# Designing a nanobody against UPF0235 protein ENW63_10890

The target is the bacterial UPF0235 protein ENW63_10890.

Target sequence: MDLKQLRRELAEKGHLYLRVKVTASSGRSEIVGNLADGTLKIRLRSAPERGRANAELCELMAEALGVSPKQVEILRGAHAPLKTVLVRS

Starting nanobody, numbered sequentially along the chain: QVQLVESGGGLVQVGGSLRLSCVVSGSIFKFYLIGWYRQAPGKRREMVADIIGEGYTEYAGSVKGRFTISRDNAKKTSYLQMNNVKPEDTGVYYCRLRQGGSYWGQGTQVTVSS

Every structure and binding effect described here is a computational prediction, not a measurement.

## Ile52 to Leu, Arg98 to Ser

Q: Do these nanobody swaps gain or lose predicted affinity relative to the parent, the best design so far?

A: Neither; it is about the same, so the starting design stays. In CDR2, Ile52 rests against the target's Tyr17, Leu75, Arg76 and Thr84, whereas leucine reaches only Tyr17 and Thr84. In CDR3, Ser98 keeps arginine's contact with target Leu75 and its hydrogen bond to the Ile74 backbone, and adds one to the Leu75 backbone. New hydrogen bonds from binder Tyr32 and Glu54 may also offset the lost packing.

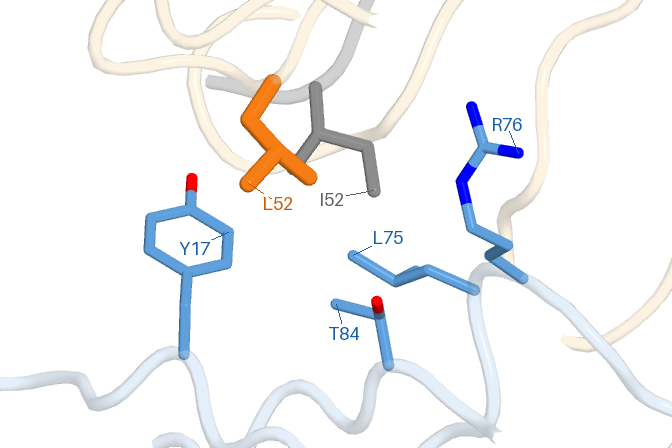
Ile52 to Leu, with the old side chain gray, the new one orange, and target Tyr17, Leu75, Arg76 and Thr84 blue. In every panel, a dashed line is a polar contact in that particular model; the discussion ignores those that don't recur across predictions.

## Ile52 to Phe, Glu58 to Asn, Arg98 to His

Q: Is this trial a predicted gain, loss or wash?

A: A large loss, with no reliable binding pose. Phenylalanine may crowd the space isoleucine fills, and neutral asparagine cannot keep the salt bridge from CDR2's Glu58 to target Arg76. With position 98 also changed, no single swap can be blamed.

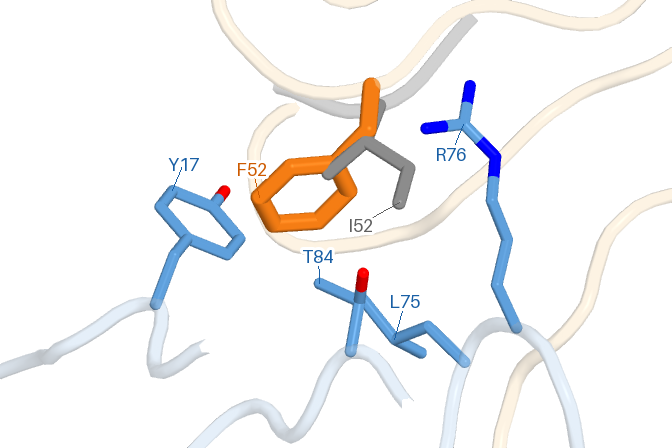
Ile52 to Phe, overlaid on the parent's pose, with target Tyr17, Leu75, Arg76 and Thr84.

## Ile51 to Val, Ile52 to Val, Glu58 to Arg

Q: Is this combination expected to improve, impair or maintain binding?

A: It likely maintains binding, and the parent stays. Position 51 only grazes target Arg76 either way, and Val52 keeps isoleucine's partners except Thr84. Arg58 still lies against Arg76, but trades a salt bridge for neighboring like charges. That bridge appears dispensable in this combination.

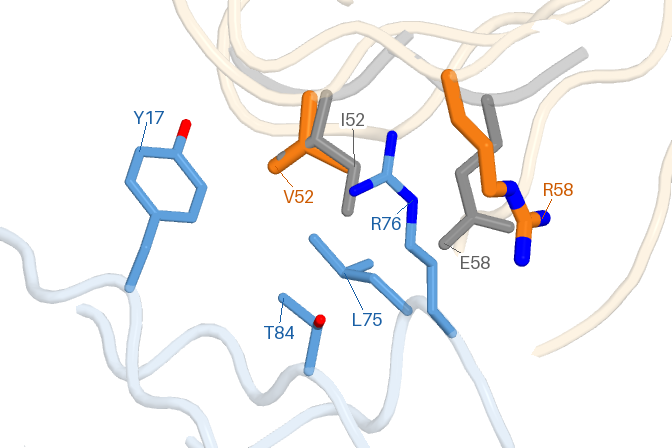
Ile52 to Val and Glu58 to Arg, with target Tyr17, Leu75, Arg76 and Thr84.

## Gln99 to Asn

Q: Does this swap weaken or strengthen the modelled grip?

A: It greatly weakens the modelled grip, leaving no trustworthy pose. Gln99 in CDR3 hardly meets target Glu73, so the contacts do not explain why a slightly shorter amide costs so much.

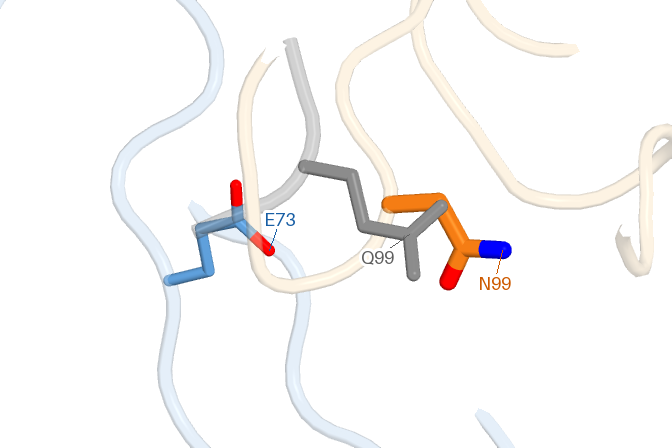
Gln99 to Asn, with target Glu73.

## Tyr32 to Ile

Q: Is it fair to say this variant outperforms the parent in predicted binding?

A: No; it falls far short and cannot be placed with confidence. Tyr32 in CDR1 leans on target Leu86 and hydrogen-bonds to Arg88. Isoleucine has neither the flat ring nor the hydroxyl, and either loss could matter.

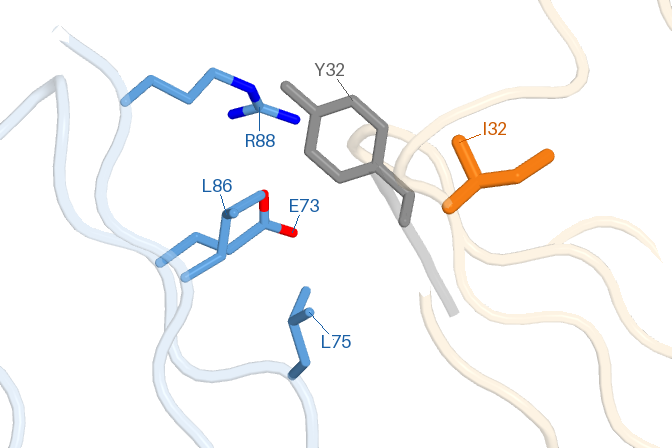
Tyr32 to Ile, with target Glu73, Leu75, Leu86 and Arg88.

## Ile52 to Val, Glu58 to Asp

Q: For predicted binding, is this pair an improvement or a regression?

A: A regression, with an uncertain pose. Aspartate keeps the charge but may be too short to lie along target Arg76, as glutamate and arginine both do. Val52 was tolerated earlier, which casts suspicion on Asp58 without isolating it.

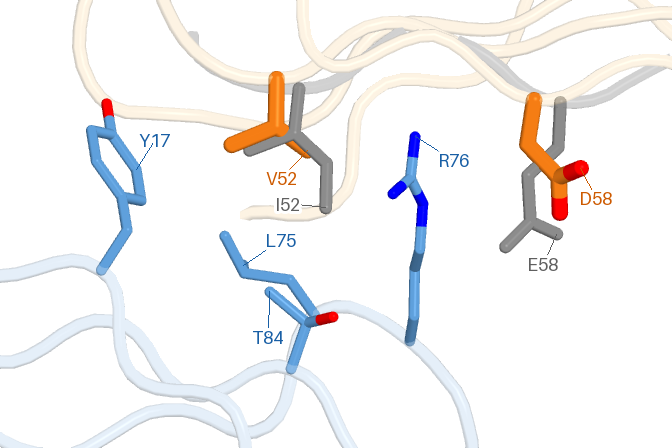
Ile52 to Val and Glu58 to Asp, with target Tyr17, Leu75, Arg76 and Thr84.

## Phe31 to Met, Asp50 to Glu

Q: Does this variant gain or lose predicted affinity?

A: It loses a great deal, and no dependable pose emerges. Phe31 in CDR1 sits against the target's His15, Leu86 and Arg88, with a backbone hydrogen bond to Tyr17. Asp50 in CDR2 forms a salt bridge with target Arg76. Both swaps keep the general chemistry, so altered shape or reach may be responsible.

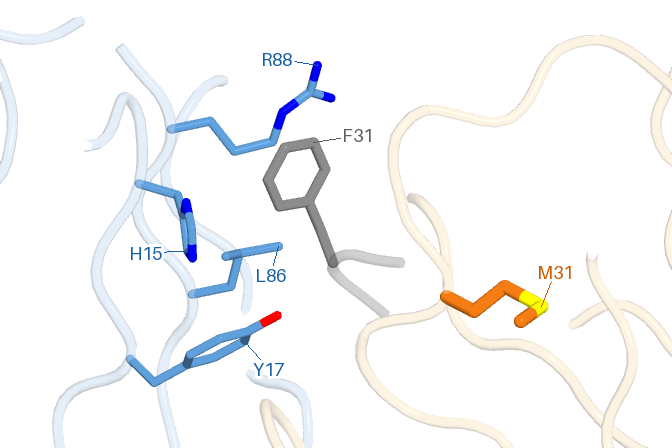
Phe31 to Met, overlaid on the parent's pose, with target His15, Tyr17, Leu86 and Arg88.

## Asp50 to Arg, Ile52 to Phe, Gly100 to Ala

Q: A quick check on these three: predicted gain, loss or wash?

A: A large loss, without a credible pose. Arg50 puts a positive charge where aspartate paired with target Arg76, and Phe52 again adds bulk. Alanine could also constrain CDR3 where Gly100's backbone bonds to target Glu73. Their separate effects are unknown.

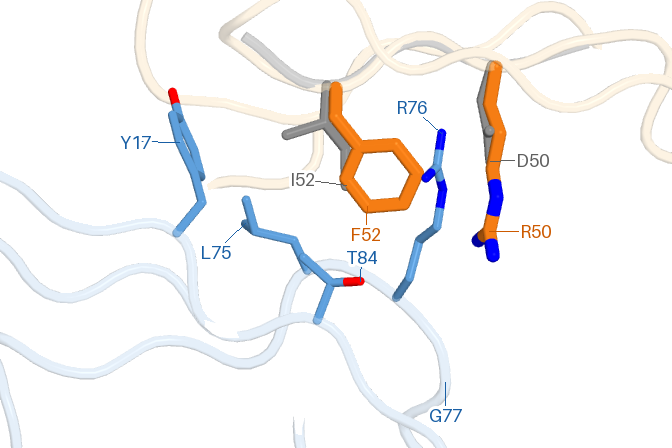
Ile52 to Phe and Asp50 to Arg, overlaid on the parent's pose, with target Tyr17, Leu75, Arg76 and Thr84.

## Ile28 to Leu, Arg98 to Lys

Q: Should we expect these swaps to improve, impair or maintain binding?

A: They likely improve it, and both carry forward into a new parent. Position 28 in CDR1 only brushes target Arg88 before and after. Lys98 still touches target Leu75, and here exchanges arginine's bond to the Ile74 backbone for a salt bridge with Glu73. That charge pair is a plausible cause, though neither swap is tested alone.

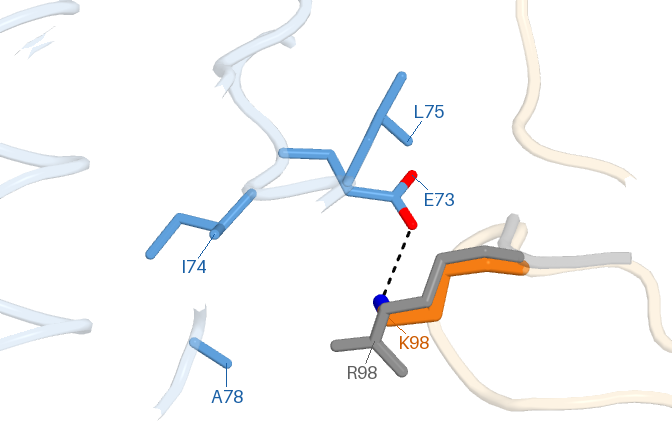
Arg98 to Lys, with target Glu73, Ile74, Leu75 and Ala78.

## Phe31 to Leu, Ile52 to Leu, Tyr56 to Asp

Q: Does this trio weaken or strengthen the predicted grip?

A: It strengthens the predicted grip, and all three swaps join the parent. Asp56 in CDR2 keeps tyrosine's backbone hydrogen bond to target Arg76 and adds a salt bridge to it. Leu52 retains isoleucine's partners, while Leu31 gives up only target Leu86. Binder Glu54 gains contact with target Tyr17, and binder Tyr32 loses its bond to Arg88. The extra acid beside Arg76 may help, but the credit belongs to the set.

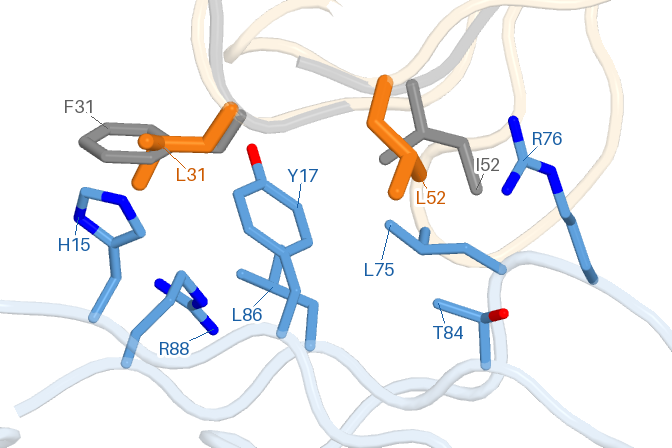
Phe31 to Leu and Ile52 to Leu, with target His15, Tyr17, Leu75, Arg76, Thr84, Leu86 and Arg88.

## Leu31 to Asp, Gly100 to Ala

Q: Is this variant predicted to outperform the parent?

A: No; it underperforms. Asp31 gains a salt bridge with target Arg88 but loses leucine's packing against His15 and Arg88, and binder Leu52 slips off target Leu75. Both swapped positions keep their backbone hydrogen bonds. Nonpolar contact may be worth more at 31 than a charge pair, although Ala100 could contribute.

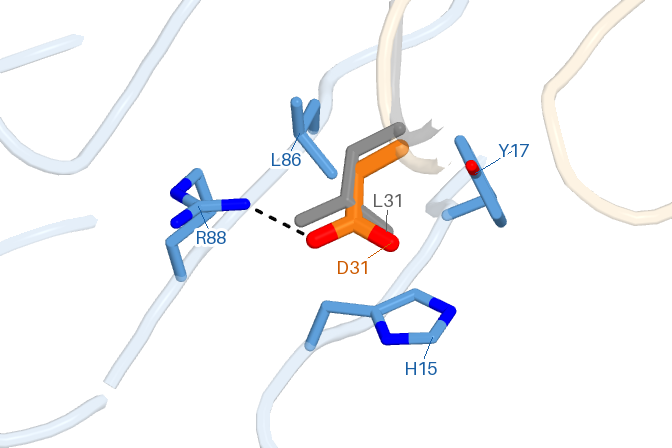
Leu31 to Asp, with target His15, Tyr17, Leu86 and Arg88.

## Leu33 to Phe, Leu52 to Ser, Gly100 to Ser

Q: In computed binding, is this trial an improvement or a regression?

A: A large regression, with no convincing pose. Leu33 in CDR1 and Leu52 both cover target Leu75 and Arg76. Enlarging one while making the other small and polar may spoil that fit, and Ser100 may disturb the loop beside target Glu73.

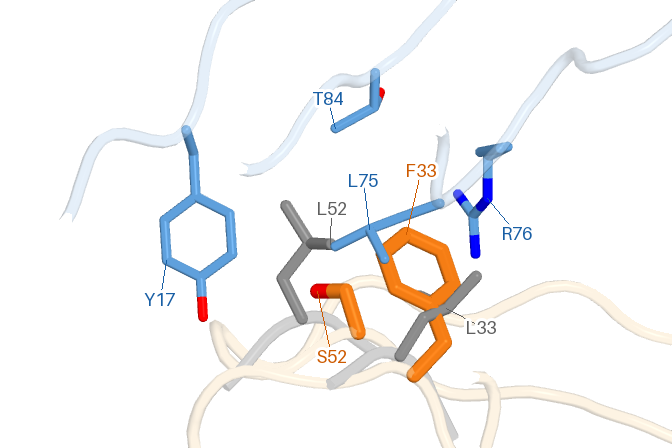
Leu33 to Phe and Leu52 to Ser, with target Tyr17, Leu75, Arg76 and Thr84.

## Leu31 to Arg

Q: Does this swap gain or lose predicted affinity?

A: It loses heavily. Arginine keeps leucine's contacts with target His15, Tyr17 and Arg88, though binder Leu52 again leaves target Leu75. The contacts hardly explain so large a drop. Since aspartate also fared poorly here, this spot may disfavor either charge.

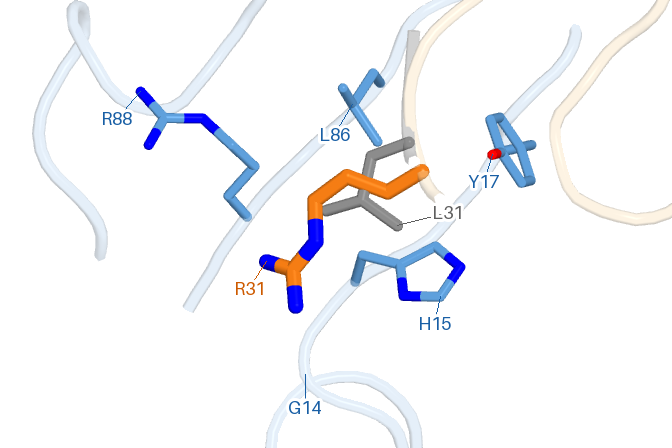
Leu31 to Arg, with target His15, Tyr17, Leu86 and Arg88.

## Glu54 to Ser, Lys98 to Leu, Gln99 to His

Q: Predicted gain, loss or wash for this set?

A: A large loss. Ser54 in CDR2 still touches target Tyr17 but drops glutamate's hydrogen bond to His15. Leu98 keeps target Leu75 but forfeits both the Glu73 salt bridge and the Ile74 backbone bond that lysine makes in this parent. His99, like glutamine, only skims Glu73. The missing polar links are a likely cause, though position 99 has already proved sensitive.

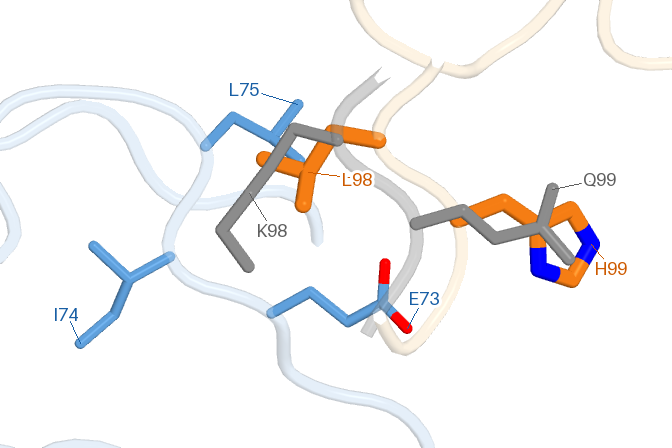
Lys98 to Leu and Gln99 to His, with target Glu73, Ile74 and Leu75.

## Leu52 to Val

Q: Is this swap expected to improve, impair or maintain binding?

A: It likely improves binding, and Val52 enters the parent. Valine keeps the target's Tyr17 and Leu75 but releases Arg76 and Thr84, while binder Glu54 leaves Tyr17. Fewer contacts do not explain a gain. Perhaps the compact side chain fits this parent more easily, since earlier combinations containing it brought no benefit.

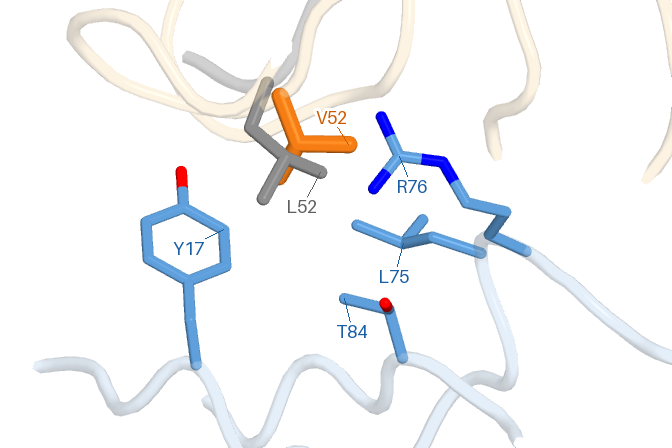
Leu52 to Val, with target Tyr17, Leu75, Arg76 and Thr84.

## Gly53 to Tyr

Q: Does this swap weaken or strengthen the computed grip?

A: It weakens the computed grip sharply. Gly53 in CDR2 scarcely reaches target Tyr17, whereas Tyr53 makes a backbone hydrogen bond to it. But binder Leu31 loses its hold on target His15, Tyr17 and Arg88, with binder Lys30 and Tyr32 taking over some contacts. The added bulk seems to push CDR1 into a poorer arrangement.

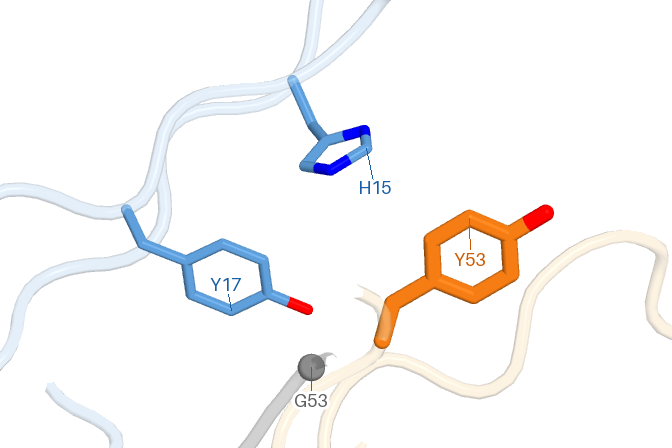
Gly53 to Tyr, with target His15 and Tyr17.

## What the target wants

The best design carries Ile28 to Leu, Phe31 to Leu, Ile52 to Val, Tyr56 to Asp and Arg98 to Lys. It is predicted to bind far better than the start, with a confidently modelled interface.

Final sequence: QVQLVESGGGLVQVGGSLRLSCVVSGSLFKLYLIGWYRQAPGKRREMVADIVGEGDTEYAGSVKGRFTISRDNAKKTSYLQMNNVKPEDTGVYYCRLKQGGSYWGQGTQVTVSS

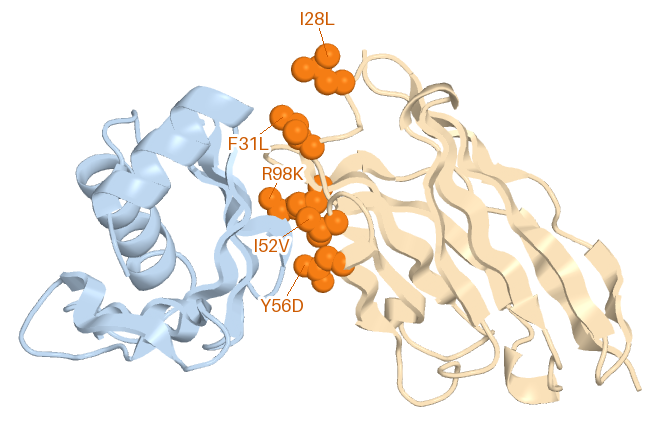
The final complex, with the target pale blue, the binder pale orange, and side chains that differ from the start as orange spheres.

The predictions favor nonpolar cover across the target's strands, with matched charges alongside. Binder Leu31 meets target His15 and Arg88, Tyr32 covers Leu86, Leu33 lies on Leu75 and Arg76, and a compact Val52 touches Tyr17 and Leu75. Binder Asp50, Asp56 and Glu58 surround target Arg76 with acids, though the charge at 58 seems negotiable. Lys98 pairs with target Glu73, and the backbones of binder residues 31, 56 and 100 bond to Tyr17, Arg76 and Glu73 respectively.

The predictions also favor keeping the binder's Tyr32, Gly53 and Gln99, and avoiding arginine at 31. On weaker evidence from combined swaps, they discourage aspartate at 31 or 58, changes to Asp50, aromatic rings at 33 or 52, and a purely nonpolar side chain at 98.